Side-chain swaps in a minibinder against a Mycolicibacterium helix-turn-helix domain protein

The site on this Mycolicibacterium helix-turn-helix domain protein posed a problem of mixed chemistry. Its mostly helical surface set leucine, isoleucine and valine beside serine, threonine and histidine, so a binder had to cover nonpolar groups without stranding polar ones. All structures and outcomes described here came from computation, not experiment.

Target sequence: MPDAARFDDLIHPSTRLTLVATLDAADWAEFGYLKDHLGLSDSALSKQLAVLEDAGYLHTERRLEGSRHKLRARLTDAGRDAYRGHIAALNAIVSGRLREPLS

Starting binder, 76 residues: SPEERARARKARVTELLAQPPSEASYDEMRRLLREVKRESRDLAREVISELMAEAPTPVAFAQAASFAYEVLLSPN

The two are predicted to dock like this:
Amino acid sequence: MPDAARFDDLIHPSTRLTLVATLDAADWAEFGYLKDHLGLSDSALSKQLAVLEDAGYLHTERRLEGSRHKLRARLTDAGRDAYRGHIAALNAIVSGRLREPLS
Amino acid sequence: SPEERARARKARVTELLAQPPSEASYDEMRRLLREVKRESRDLAREVISELMAEAPTPVAFAQAASFAYEVLLSPN
Repeated sequence: MPDAARFDDLIHPSTRLTLVATLDAADWAEFGYLKDHLGLSDSALSKQLAVLEDAGYLHTERRLEGSRHKLRARLTDAGRDAYRGHIAALNAIVSGRLREPLS
Repeated sequence: SPEERARARKARVTELLAQPPSEASYDEMRRLLREVKRESRDLAREVISELMAEAPTPVAFAQAASFAYEVLLSPN
């Protein structure tokens, strides 16, 4: 049952949504790329990654590459499923549910 | 006309979605879409649906989809 619609409060805030969408499109993404892509400070990005990792939605890994330490992240299967379910729930709002009791 | 203004605002949101995201660009896109909603909720829904269908990247798609919640379901 892929992509069952389920709104996810953890993923919904714009910054976390953009982060998760970025990771869904990639295998791994480096911390520096994510930081620059999202326009966040180191501490703000670290907090976002920690929230998602604590939920089991992503995995982070620290690697020494050349003379630099690099942190990278990828979605877990659970994180990818949660993201896609969230998008399905948002799409249901657009497709017409707004015009029923709420409009 | 509301349709012409909605089209202009959609064009600006499309332009912003094609740029690297930032908090300022998110705020501006929400503001533009709330102005569309202020004139017509149906036009705002149509614009958001179009932004999702036309999104050039998965990130642009996800952000356009989030506007469904933030703009259409928000009381403001």

Each variant was made from the best design so far, called the template, and compared with it.

The first variant combined A11E, Y26K and Y69P. In the binder, Ala11 of helix 1 had no lasting contact, Tyr26 of helix 2 touched target Ser14 and hydrogen-bonded to Thr18, and Tyr69 of helix 4 lay against target Phe7, His12 and Ile93. The swaps were predicted to be beneficial, and all three entered the template. Glu11 stayed off the interface, Lys26 hydrogen-bonded to target Ser14, and Pro69 met target His12, Leu90 and Ile93. Binder Leu72 gained contact with target Val94, while binder Glu23 and Arg30 lost hydrogen bonds to target Thr15 and Ser14. The compact proline may have let helix 4 settle closer, though no single swap could be credited.

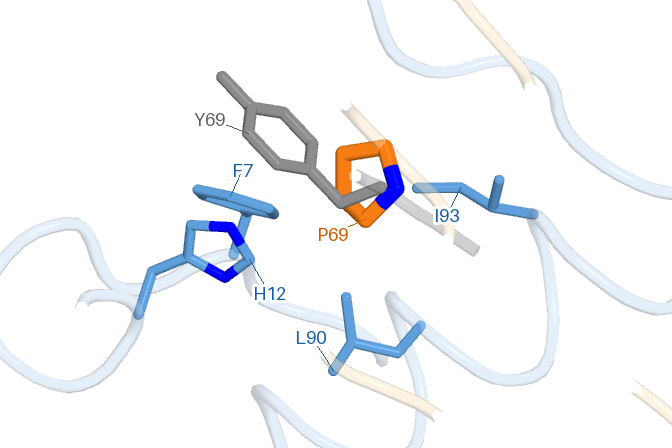
Y69P beside target Phe7, His12, Leu90 and Ile93, with the old side chain gray, the new one orange and target residues blue. Only one of the repeated predictions is pictured each time, with dashes for its possible hydrogen bonds; some don't hold up in repeat predictions, and the text doesn't count them.

A62G removed a helix 4 methyl group that rested on target Leu17. The interface was predicted to bind better, and this variant became the template. Gly62 only grazed target Leu17, Thr18 and Ala21, but binder Ile48 and Ser49 now reached target Val94, and binder Ser66 reached target Ser14. Binder Lys26 lost its hydrogen bond, and binder Val59 left target Thr18. Glycine usually costs helix stability, so a closer approach probably outweighed that cost.

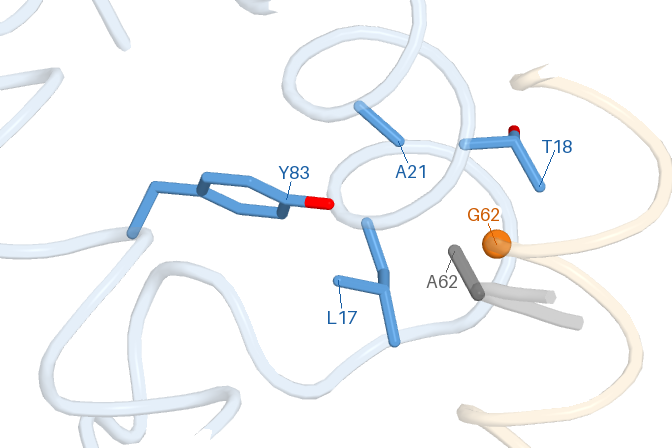
A62G beside target Leu17, Thr18, Ala21 and Tyr83.

E54Q, A60T and A68S came together. Binder Glu54 in helix 3 and Ala60 in helix 4 had no regular partners, while Ala68 brushed target Ile93 and Val94. With these swaps, the binder was expected to hold the target far more loosely, and the template stood. No reliable bound structure emerged. A hydroxyl beside nonpolar target residues may have been costly, but the other swaps could not be excluded.

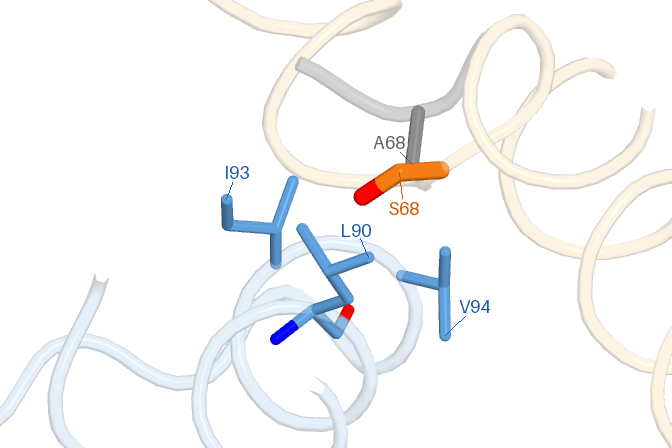
A68S, laid onto the template's pose, near target Leu90, Ile93 and Val94.

R45A, S49M and A68L surrounded target Val94. From binder helix 3, Arg45 lay along target Val94, Ser95 and Gly96, and Ser49 also met that valine; binder Ala68 skimmed it and target Ile93. The computed change in binding was a large decrease, and the variant could not be placed with confidence. Losing the arginine's long chain or crowding the valine could each have contributed.

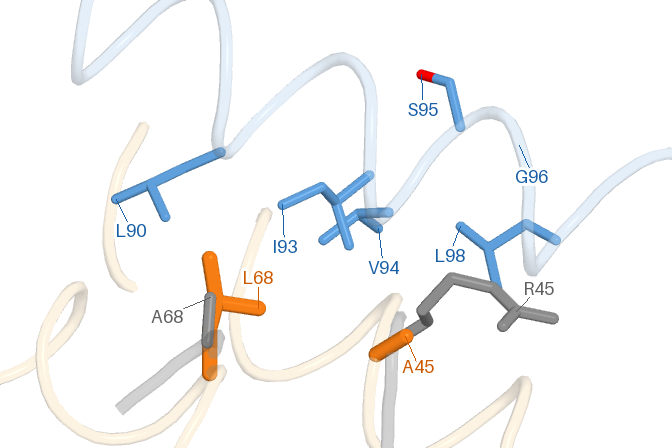
R45A and A68L near target Leu90, Ile93, Val94, Ser95, Gly96 and Leu98.

P21S, P58G and V59I altered a loop proline touching target Leu38 and two helix 4 residues touching target Ala25 and His37, respectively. Predicted binding fell far short of the template's, and the new contacts were uncertain. Replacing two prolines with flexible residues may have loosened this edge of the interface.

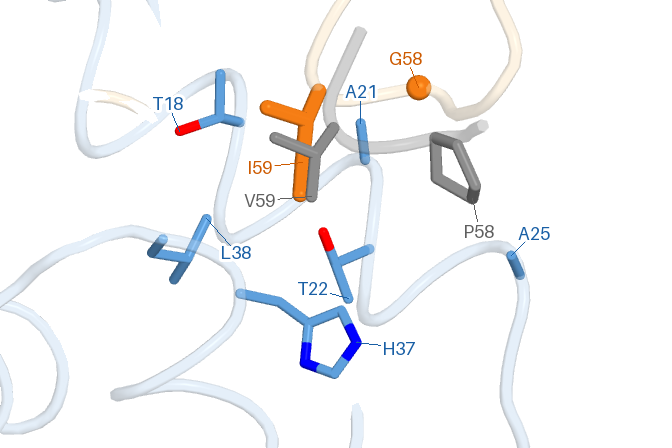
V59I and P58G, laid onto the template's pose, near target Thr18, Ala21, Thr22, Ala25, His37 and Leu38.

P21Q changed only the loop proline that lay against target Leu38. Once this swap was made, the modelled interaction was severely undermined. Gln21 found no steady partner, suggesting that a flexible polar chain could not substitute for the rigid nonpolar ring.

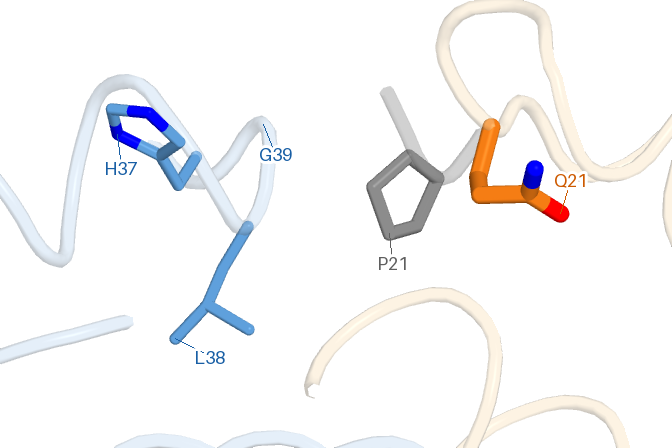
P21Q beside target His37, Leu38 and Gly39.

S66T added a methyl group to the helix 4 serine resting on target Ser14. The computed verdict was strongly detrimental. Thr66 touched target Ser14 and Leu17, but binder Gln63 lost contact with target Thr18. A branch so near the backbone may have shifted the helix, costing more than the added contact returned.

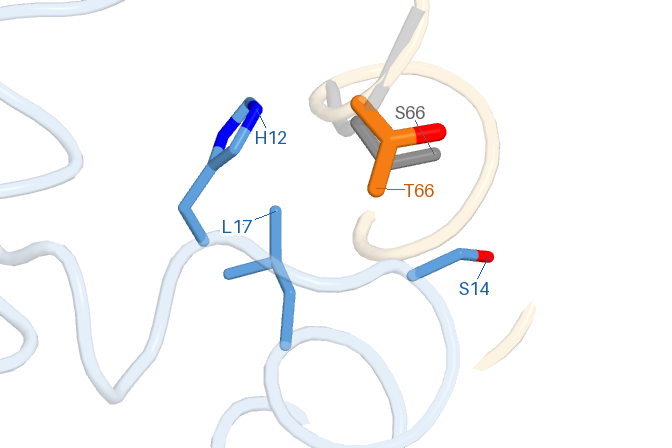
S66T beside target His12, Ser14 and Leu17.

P21Y put an aromatic ring where the loop proline met target Leu38. The interface was predicted to bind far worse, with no dependable arrangement of the two proteins. Taken with glutamine, this suggested that proline's compact shape or its restraint of the loop mattered more than nonpolar area.

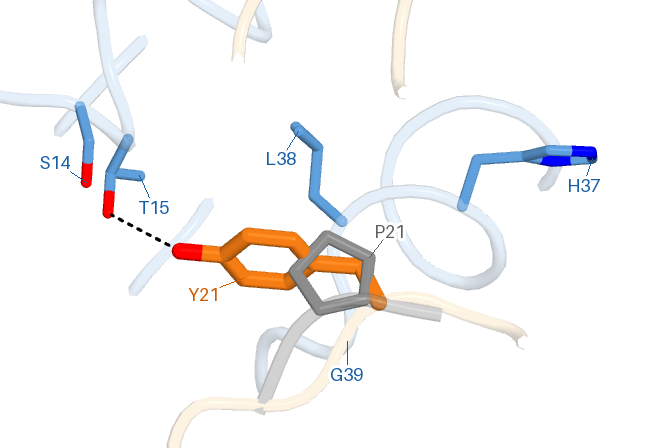
P21Y near target Ser14, Thr15, His37, Leu38 and Gly39.

V59Y enlarged a helix 4 residue that touched target His37. With tyrosine in place, the binder was expected to grip the target much more loosely. Tyr59 lay against target Thr18 instead, and its ring was perhaps too large for the space between these target residues.

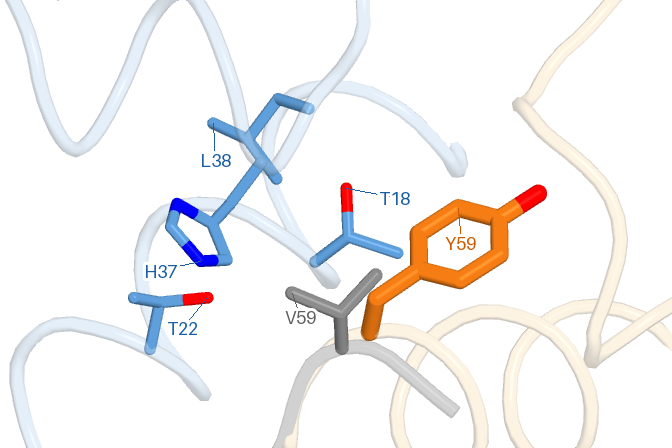
V59Y beside target Thr18, Thr22, His37 and Leu38.

R45I, M52Y and G62I spanned helices 3 and 4. Binder Arg45 covered target Val94 through Gly96, Met52 grazed target Asn91 and Val94, and Gly62 skimmed target Leu17, Thr18 and Ala21. Predicted binding decreased sharply, and no convincing complex formed. Isoleucine at binder position 62 plausibly obstructed a spot where even alanine had been less favorable, though its effect was not isolated.

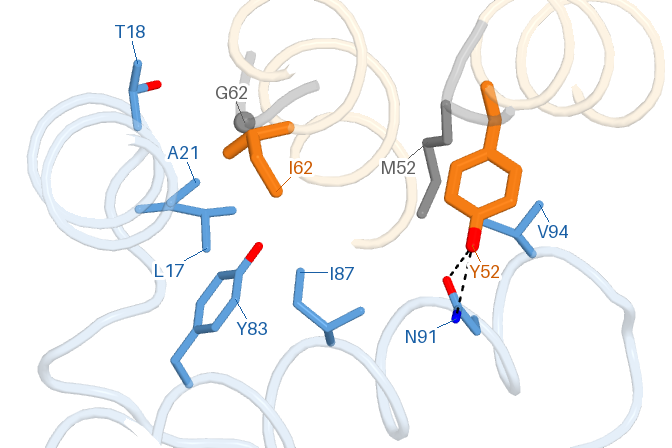
G62I and M52Y near target Leu17, Thr18, Ala21, Tyr83, Ile87, Asn91 and Val94.

S66V, P69L and L72F ran along helix 4, where Ser66 met target Ser14, Pro69 met target Phe7, His12 and Leu90, and Leu72 met target Ile93 and Val94. In modelled binding, the variant greatly underperformed the template, and its placement was unresolved. Each swap added bulk, and valine repeated threonine's branching, so crowding was a reasonable guess.

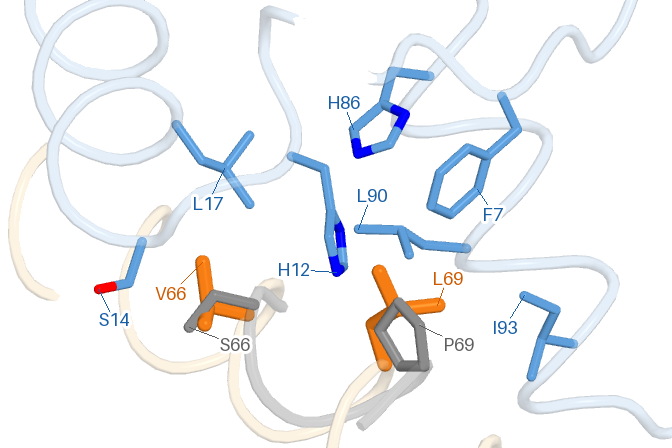
P69L and S66V near target Phe7, His12, Ser14, Leu17, Leu90 and Ile93.

S66H replaced the serine on target Ser14 with histidine. The swap strengthened the predicted interaction and was carried into the template. His66 hydrogen-bonded to the backbone of target His12 and Ser14, bonded through its own backbone to target His12, and rested against target Pro13 and Ser14. Binder Ile48 and Ser49 withdrew from target Val94. The imidazole, which can donate and accept hydrogen bonds, probably reached backbone groups that serine and threonine could not, without branching next to the helix.

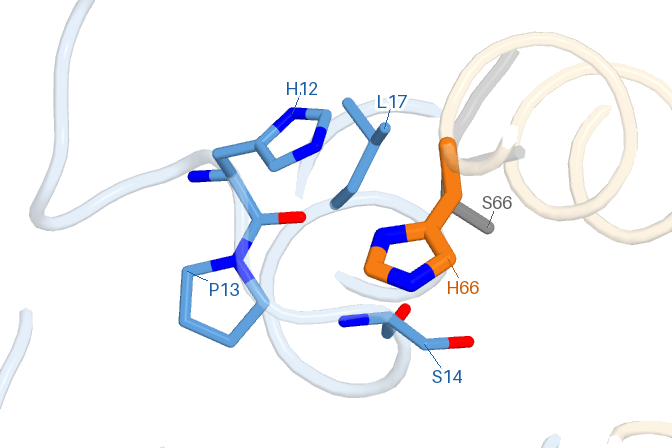
S66H beside target His12, Pro13, Ser14 and Leu17.

K26F replaced a helix 2 lysine in faint contact with target Ser14 and Thr15. The swap was computed to be essentially inconsequential, and the template kept lysine. Phe26 leaned on target Ser14, a small polar residue that presumably offered the ring little to bury.

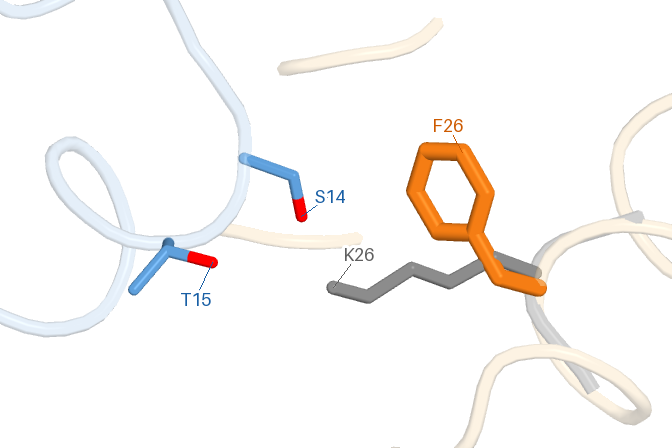
K26F beside target Ser14 and Thr15.

P69W exchanged the proline nestled among target Phe7, His12, Leu90 and Ile93 for tryptophan. This interface was predicted to bind far worse. Trp69 retained only target Phe7 and His12. Binder His66 now pressed against target His12, but lost its own backbone's hydrogen bond to that residue and its bond to the target Ser14 backbone. The bulky indole seemed to disturb polar contacts a helical turn away.

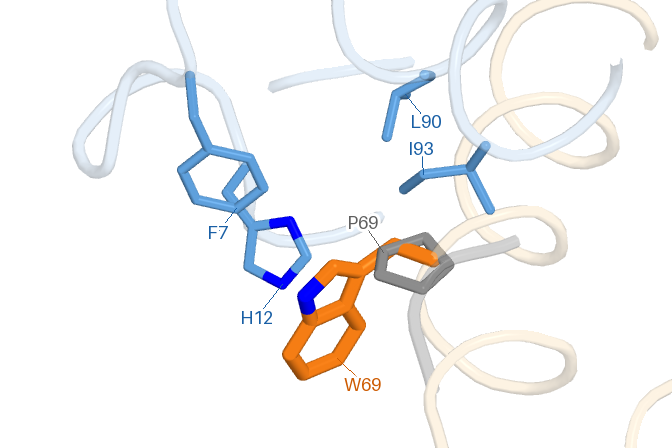
P69W beside target Phe7, His12, Leu90 and Ile93.

F61P, A65L and P69R all fell in helix 4. Phe61 lay on target Ile87, Ala65 brushed target His12, Leu17 and Leu90, and Pro69 sat among target Phe7, His12, Leu90 and Ile93. With these swaps, the binder was expected to attach far more loosely, and no trustworthy pose resulted. A distorted helix, crowding or a charge among nonpolar residues could each have been responsible.

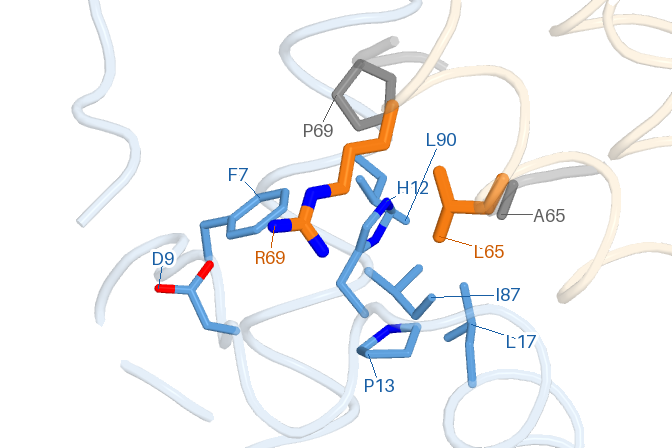
P69R and A65L, laid onto the template's pose, near target Phe7, Asp9, His12, Leu17, Ile87 and Leu90.

G62Y placed a ring where glycine lightly touched target Leu17 and Thr18. The computed change in binding was a steep decrease, leaving the contacts undefined. Together with the preference for glycine over alanine, this implied very little room between the helices.

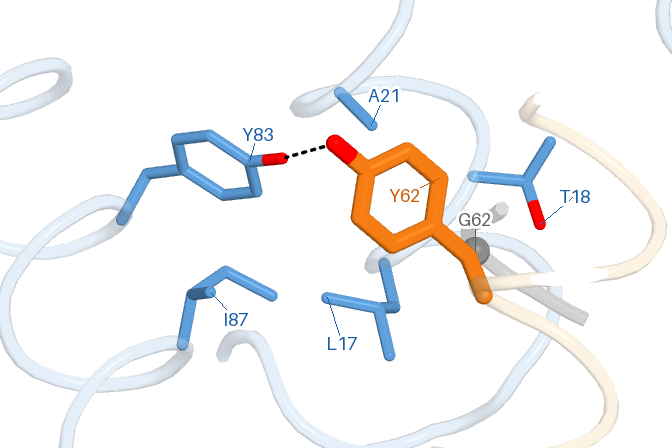
G62Y near target Leu17, Thr18, Ala21, Tyr83 and Ile87.

V59A trimmed the valine that, in this template, rested on target Thr18. The variant underperformed the template in predicted binding and was not kept. Ala59 only grazed target Thr18, Thr22 and Leu38, apparently underfilling a space that tyrosine had overfilled.

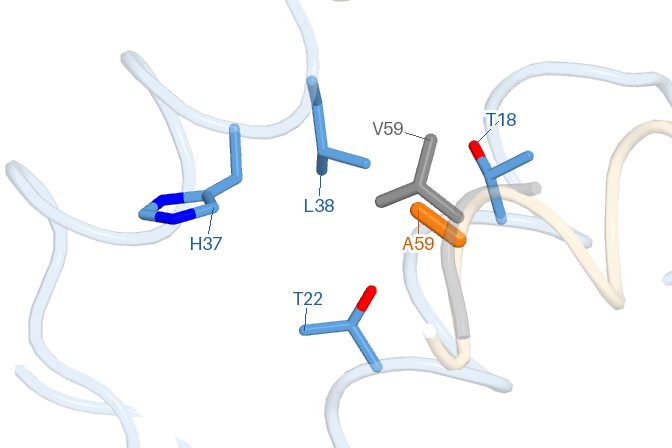
V59A beside target Thr18, Thr22, His37 and Leu38.

The best design was the S66H variant, which also carried A11E, Y26K, A62G and Y69P. It was predicted to bind far better than the starting design, and its interface was modelled with confidence.

Final sequence: SPEERARARKERVTELLAQPPSEASKDEMRRLLREVKRESRDLAREVISELMAEAPTPVAFGQAAHFAPEVLLSPN

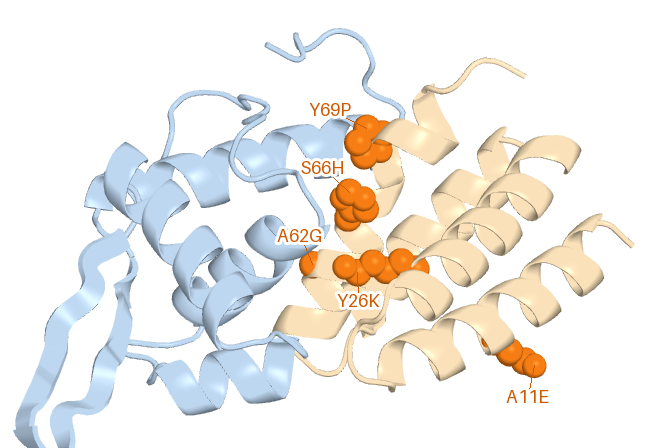
The final complex, with the target pale blue, the binder pale orange and side chains that differ from the start as orange spheres.

The predictions favored a binder that laid helix 4 close against the target. That meant glycine at binder position 62, opposite target Leu17 and Thr18; histidine at 66, bonding to the backbone of target His12 and Ser14; and a compact proline at 69, among target Phe7, His12, Leu90 and Ile93. They also favored a mid-sized valine at binder position 59, on target Thr18, and proline at 21, on target Leu38.

The remaining contacts were never tested singly. Binder Arg45 covered target Val94 through Gly96, Pro58 met target Ala21, Thr22 and Ala25, Phe61 met target Ile87, Gln63 met target Thr18, and Leu72 and Leu73 shared target Ile93. Binder position 26 accepted either lysine or phenylalanine. The predictions disfavored large aromatic rings at binder positions 59, 62 and 69, branching near the backbone at 66, and replacement of binder Pro21. Added size was most clearly rewarded where it brought hydrogen bonds to the target's backbone.